# Minibinder variants against a DUF218 domain-containing protein

The target is a DUF218 domain-containing protein from Verrucomicrobiota.

Target sequence: MGNAPRTSHTPTAGSSLERAAEGAGEERASPSCQQGEAGDRRFNFRRLLLWFVTALLLYLAWQTLSINRFGFRDDGRSADCAIVLGGAAWHDKPSPVLRERLNHAIDLFQEGRVGALVLTGGKGTGAAYSEGEVARDYCRKRGIPAHALFVEGRSKTTLENLQEAKKILQAQKFQDALIVSDPWHLKRGVLIARRQHIKASPSATTTSRFESFKSRSGFTMRELYLYHVFLILGR

Starting binder sequence: RRGRRDRRDRRDRRDRDRRDRDRLIRAAKAIIVALLAIAYLGVKEAAANGNDREDNADENFIEFLRLVFA

Modelled complex:
């Protein structure tokens, strides 16, 4: 106790009697009221803003790190199925993004890590085929048997992908799933799956590893935002 | 005399504190809106490139603004 109470902020009582200096933030002292809190209070509001900005930046940095690291938590486990999250179809062919997800899912099946593939994604405006239909054709041409392929063609968002996938898992009595997507997408994808009560684990594509810093930063920013859209708005 | 001055000083401090708090809240809201706007523009750019299926970006951005200014 003895090393703090007699601080420089406890000025001599004489100063309060001789001055009419007044108001927080002014140069007045009062023996009964306060120990220079007026000036310190203005600094306290600026310090609170500084702490808010610092906390926000640390939170965003942590979430950015988490988004970039979550997809690499693949422990090599097996599951009843792999759920392939939807990606753009280019007419009757998968986009490069969807193709790499499908290649990874095919590898999981051929390695015996999953017994089935659940292929998600609906039609874009004006498209002839759903993403799920395109994905099924792609997997069939690469040797995956038809009885191991389950398709939904109605979903338009990651949330809807996983809502429709849940229906398939229930109908087939699958107990768990690997979620297949790009590494930076999996934190949000697995979160949504678990909110749908799917026992889900991440399984990231490994073939998208060479991305420019600009492209990767753009994907990370998008996922950071969409992650909070889901957490806050439930979408 | 002193009692009256003390009472006026306390009232003035409360008024300044209220104004400073309101400034802090406005500054925090402005920072949040700026970050939301940057994220929104990034989502719109990705969607324009044809690789993104998240087409509710406008609605979500408006809803976030409602939450900030609620």
């Amino acid at each position: 106790m003895g090393n703090a109470p007699r601080t420089s902020h406890t000025p001599t009582a004489g100063s309060s009697l001789e001055r009419a200096a007044e108001g927080a933030g002014e140069e007045r002292a009062s023996p009964s009221c306060q120990q220079g809190e007026a000036g310190d209070r203005r600094f306290n509001f600026r310090r609170l803003l500084l702490w808010f900005v610092t906390a926000l930046l640390l939170y965003l940095a942590w979430q950015t790190l988490s988004i970039n690291r979550f997809g690499f938590r693949d422990d090599g486990r097996s599951a009843d199925c792999a759920i392939v999250l939807g990606g753009a179809a280019w007419h009757d062919k998968p986009s490069p993004v969807l193709r790499e997800r499908l290649n990874h899912a095919i590898d999981l099946f051929q390695e015996g890590r999953v017994g089935a593939l659940v292929l998600t994604g609906g039609k874009g405006t004006g498209a002839a085929y759903s993403e799920g239909e395109v994905a099924r054709d792609y997997c069939r041409k690469r040797g995956i048997p038809a009885h191991a392929l389950f398709v939904e063609g109605r979903s338009k968002t990651t949330l809807e992908n996983l809502q429709e996938a849940k229906k398939i898992l229930q109908a087939q009595k699958f107990q768990d799933a690997l979620i297949v997507s790009d590494p930076w997408h999996l934190k949000r994808g697995v979160l949504i799956a678990r909110r749908q009560h799917i026992k889900a684990s991440p399984s990231a594509t490994t073939t998208s590893r060479f991305e420019s810093f600009k492209s990767r930063s753009g994907f990370t920013m998008r996922e950071l935002y969409l992650y909070h859209v889901f957490l806050i708005l439930g979408r | 005399r002193r009692g009256r001055r003390d009472r006026r000083d306390r009232r003035d401090r409360r008024d300044r504190d209220r104004r400073d708090r309101d400034r802090l809240i406005r500054a925090a809201k402005a920072i949040i809106v700026a970050l939301l706007a940057i994220a929104y523009l990034g989502v719109k750019e990705a969607a324009a490139n044809g690789n993104d299926r998240e087409d509710n970006a406008d609605e979500n951005f408006i809803e976030f603004l409602r939450l900030v200014f609620a």

All structures and effects on binding described here come from calculation, not from experiment.

## 1. R53D

R53D is predicted to be neutral, so the starting design is kept. In the binder's loop, R53 forms a salt bridge with target E131, lies against G87 and K156, and hydrogen-bonds to the backbone of S155 and K156. The shorter, acidic aspartate gives all this up and only grazes target R222. The contacts do not explain why the loss costs so little.

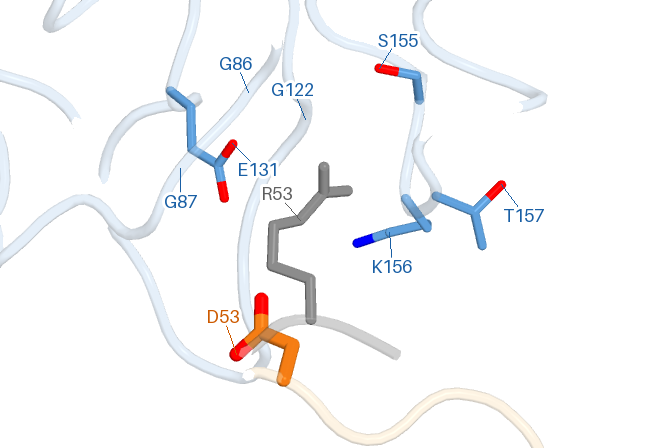
R53D near target G87, E131, S155 and K156, with the old side chain in gray, the new one in orange and target residues in blue. The close-ups each come from a single predicted structure, whose polar contacts are dashed; some don't hold up in repeat predictions, and the text doesn't count them.

## 2. G42Q

G42Q outperforms the starting design in silico by a wide margin and becomes the best design so far. Glycine at this position in helix 1 has no steady target contact, whereas glutamine rests against target R222. Nearby, binder I38, V43 and A46 gain contacts with target M221, L226 and R222, respectively, while binder R53 loses its packing against target E131. Glutamine probably fills a gap, and it may also steady the helix.

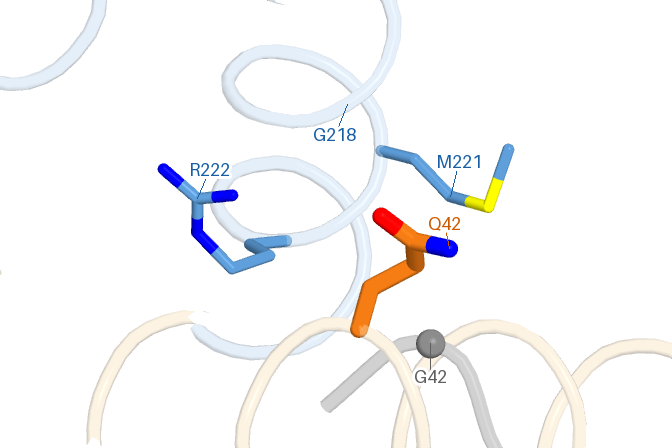
G42Q beside target G218, M221 and R222.

## 3. D20F

The calculation is indifferent to D20F, which is not carried forward. In helix 1, D20 touches target F43, while phenylalanine spreads across target R41, N44, F45 and L48. The broader contact brings no predicted gain.

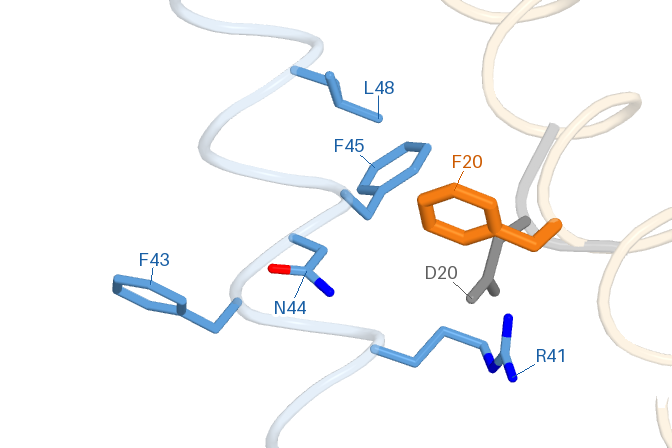
D20F with target R41, F43, N44, F45 and L48.

## 4. R16N and F61W

The variant with R16N and F61W is predicted to bind worse and is set aside. In helix 1, asparagine removes a positive charge near target R42 and contacts target R41. In helix 2, either ring at position 61 only brushes target Y225, but binder F64 loses contact with target H228 and L233. The larger tryptophan may shift helix 2, although the two mutations cannot be judged separately.

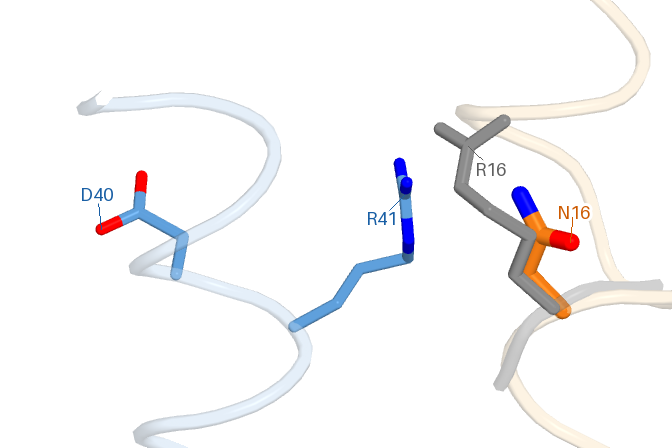
R16N near target D40 and R41.

## 5. R13Y and G50H

Together, R13Y and G50H are strongly disfavored by the calculation, and neither is kept. Y13 in helix 1 reaches target R41, where arginine had no stable contact. In the loop, G50 skims target A88, W90 and S95, but histidine finds no steady partner.

Binder D52 trades its salt bridge with target R101 for one with R222, and binder Q42 and V43 lose their contacts with target R222 and L226, respectively. Glycine allows backbone shapes that other residues resist, so replacing it may rearrange the loop, but this variant does not isolate that effect.

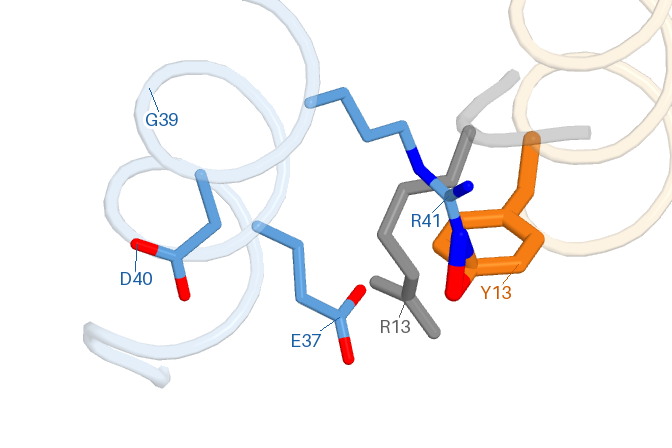
R13Y alongside target E37, G39, D40 and R41.

## 6. R2D

R2D leaves predicted binding about the same and is dropped. At the start of helix 1, neither side chain steadily contacts the target, which probably explains why the charge reversal is tolerated. Binder F64 loses its contact with target H228 at no evident cost.

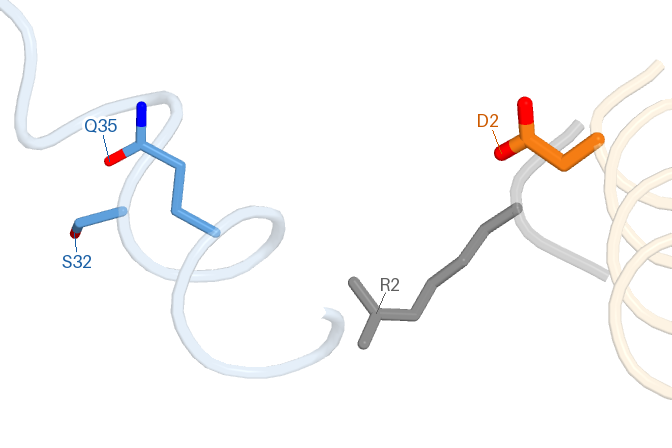
R2D with target S32 and Q35.

## 7. L24R and V43L

Combining L24R with V43L underperforms heavily in silico, so the G42Q variant remains the best design so far. Both positions are in helix 1. L24 nestles among target F45, L48 and L49, whereas arginine makes only glancing contact with F45. L43 keeps valine's target partners, R222, Y225 and L226, but binder Q42 loses target R222 and binder F64 loses target H228. Placing a charge on a hydrophobic patch is a plausible cause, and a disturbance around Q42 is another.

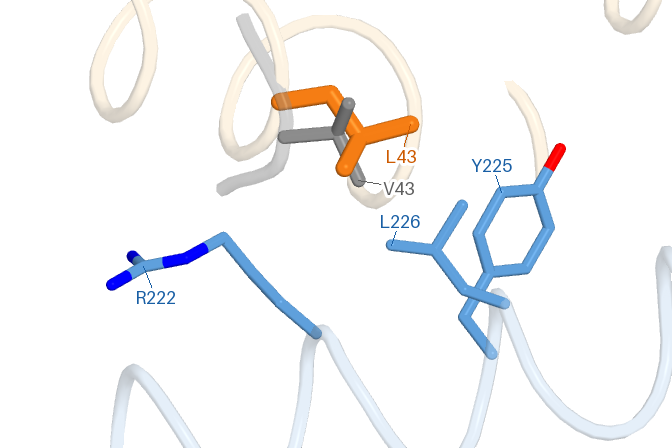
V43L against target R222, Y225 and L226.

## 8. L24W and A28Y

L24W and A28Y are predicted to be neutral as a pair and are not adopted. W24 retains only target L49 from leucine's patch. One helical turn along, Y28 gives up alanine's contact with target F52 and lightly meets L56. Binder R21 replaces R23 against target F45, and binder A27 loses target L49. This stretch appears to accommodate large rings without profiting from them.

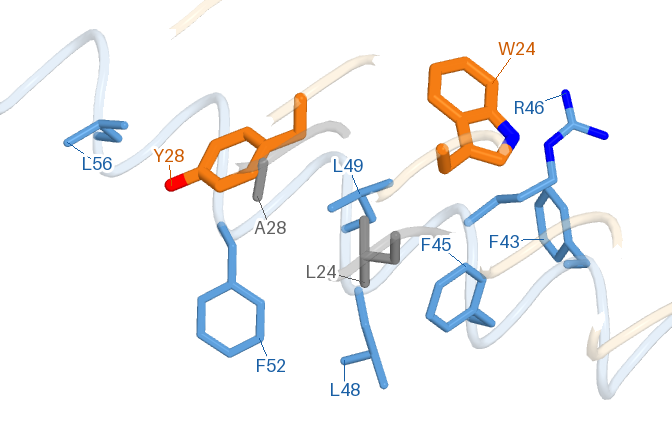
L24W and A28Y with target residues including F45, L48, L49, F52 and L56.

## 9. A39G and F64L

With A39G and F64L, the binder is predicted to bind better, and both mutations join G42Q in the best design so far. In helix 1, A39 sits against target Y225, while glycine only skims M221 and Y225. In helix 2, L64 keeps phenylalanine's contacts with target Y225, I232 and L233 but not those with H228 and V229.

Binder L35 now reaches target L60 and binder Y40 meets target Y225, though binder I38 loses target M221. Smaller side chains may let the helices settle more closely around Y225. Either mutation, or both, could account for the gain.

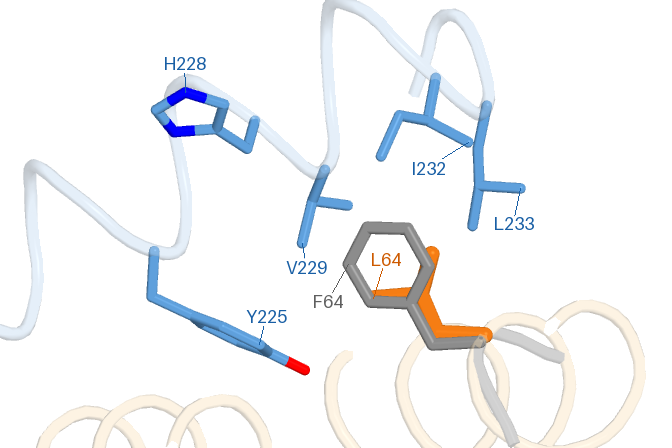
F64L among target Y225, H228, V229, I232 and L233.

## 10. A28G

A28G performs about as well in silico as the best design so far, and alanine stays. Removing its methyl group from helix 1 leaves only a faint contact with target F52, which suggests that the methyl contributes little.

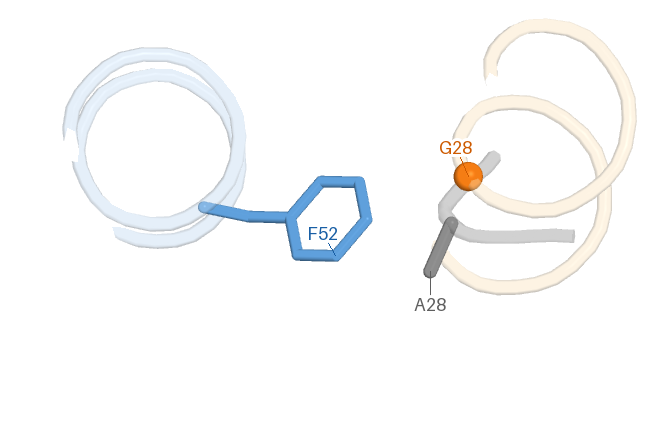
A28G next to target F52.

## 11. L24I

The predicted effect of L24I is neutral, so leucine is retained. Isoleucine still lies against target F45 and L49 but no longer against L48. Binder D17 gains contact with target F45, and binder R16 is no longer close to the like-charged target R41. A hydrophobic side chain seems sufficient here, with some freedom of shape.

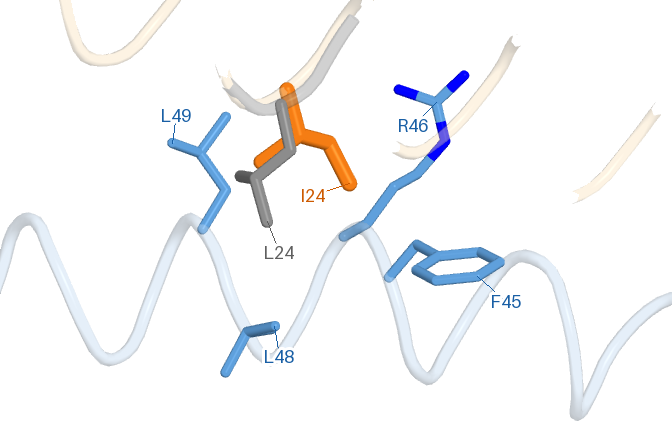
L24I facing target F45, R46, L48 and L49.

## 12. Q42Y

Q42Y is neither favored nor disfavored by the calculation, and glutamine stays. Tyrosine covers the same target residues, G218, M221 and R222, while binder N51 gains a backbone hydrogen bond with target A88. Since an amide and an aromatic ring fare alike, the advantage over glycine probably does not depend on a particular chemical group.

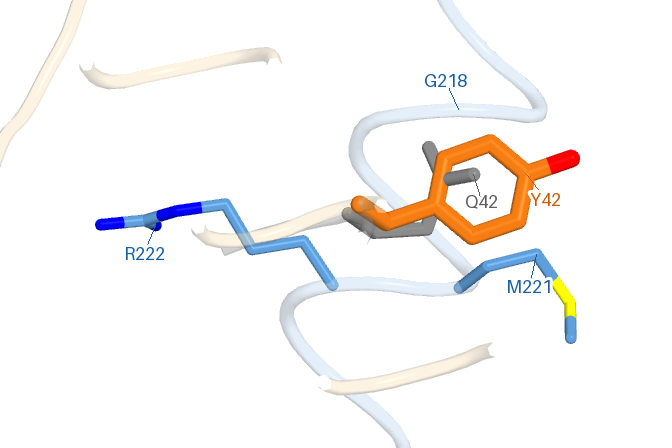
Q42Y beside target G218, M221 and R222.

## 13. D20N and R23A

D20N with R23A makes no clear difference to predicted binding, and neither is carried forward. In helix 1, position 20 shifts from target R41 to F45, while shortening R23 removes its own contact with F45. These contacts may be minor, or one may stand in for the other.

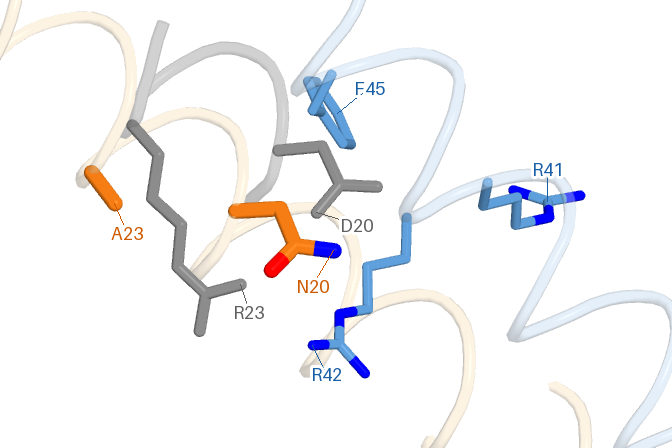
D20N and R23A near target R41, R42 and F45.

## 14. R13Y and D52T

Pairing R13Y with D52T is predicted to be neutral, leaving the best design so far unchanged. R13 only grazes target E37 and R41, whereas tyrosine rests on R41. In the loop, D52 forms salt bridges with target R101 and R222 but also sits near the like-charged D182. Threonine keeps just a light touch on R222, and binder R53 gains contact with target K156. Lost attraction and relieved repulsion may roughly cancel.

The tolerance of R13Y here points toward G50H as the trouble in variant 5, though the backgrounds differ.

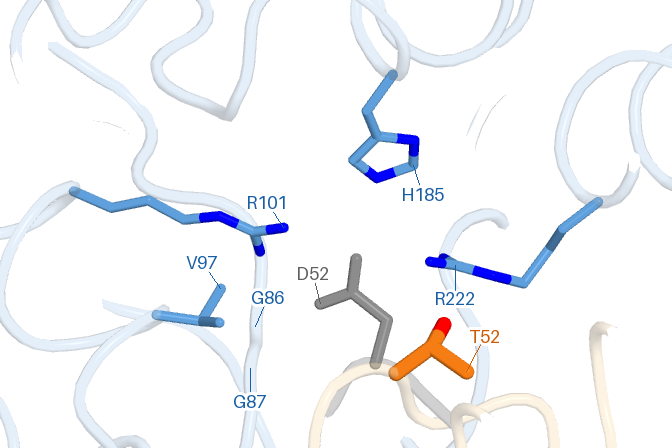
D52T with target residues including V97, R101, H185 and R222.

## 15. F61I

F61I roughly matches the best design so far in silico and is not kept. Both side chains at this helix 2 position make only marginal contact with target Y225, so the ring appears dispensable. Binder Y40 loses its contact with Y225 without a clear penalty.

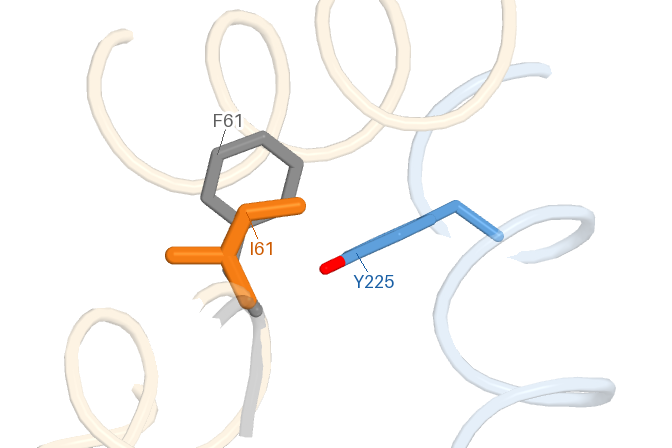
F61I near target Y225.

## 16. G39I

G39I is predicted to be strongly deleterious, and glycine is retained. Isoleucine makes fuller contact with target M221 and Y225, yet binder L36 and Y40 both lose Y225, and binder L35 loses target L60. The branched side chain probably acts as a wedge that holds its neighbors in helix 1 away from the target.

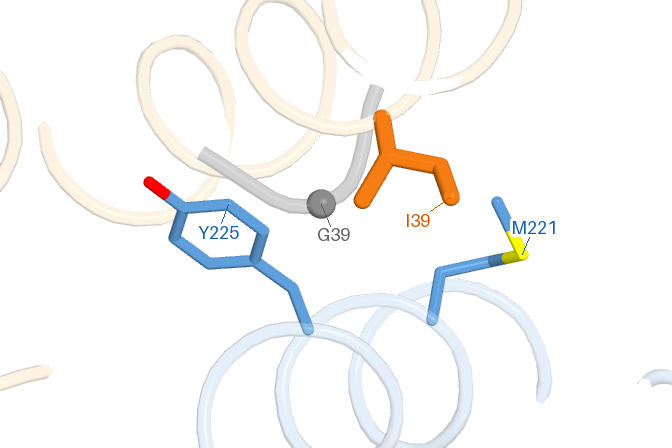
G39I against target M221 and Y225.

## The best design overall

Variant 9, carrying A39G, G42Q and F64L, is the best of the series. It is predicted to bind far better than the starting design, and its interface is modelled with confidence.

Final binder sequence: RRGRRDRRDRRDRRDRDRRDRDRLIRAAKAIIVALLAIGYLQVKEAAANGNDREDNADENFIELLRLVFA

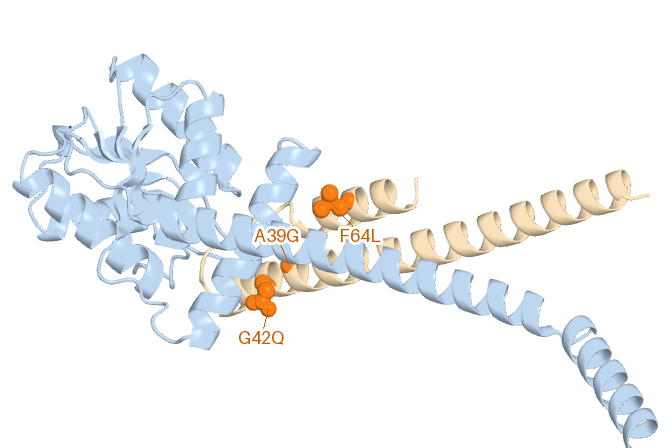
The final complex, with the target in pale blue, the binder in pale orange and the side chains that differ from the start as orange spheres.

## What this target wants from a binder

The predictions favor a largely hydrophobic face laid along the target's helices. In helix 1, binder L24, A27, I31, I32 and L35 cover target F45, L48, L49, F52, L56 and L60. Binder L36, Y40, V43 and L64 gather around target Y225, with L64 also reaching I232 and L233. Most of these positions are not varied alone, so their roles rest on the modelled structure.

The clearest predicted preferences are at binder positions 42 and 39. Position 42 favors a side chain long enough to lie against target G218, M221 and R222, with glutamine and tyrosine about equal. Position 39 favors a very small residue, and glycine does best in combination with leucine at 64. Position 24 accepts leucine, isoleucine or, alongside A28Y, tryptophan.

The binder's loop supplies polar contacts, including modelled salt bridges from the unvaried E54 to target R188 and R222. Those from binder D52 and R53 appear replaceable, and the mutations tried at binder positions 2, 20, 23 and 28 bring no predicted gain.

The calculations argue most directly against a bulky residue such as isoleucine at position 39. They also disfavor L24R with V43L, R13Y with G50H, and R16N with F61W. By inference from those pairs, a charge at 24, loss of the loop glycine at 50 and extra bulk at 61 are best avoided.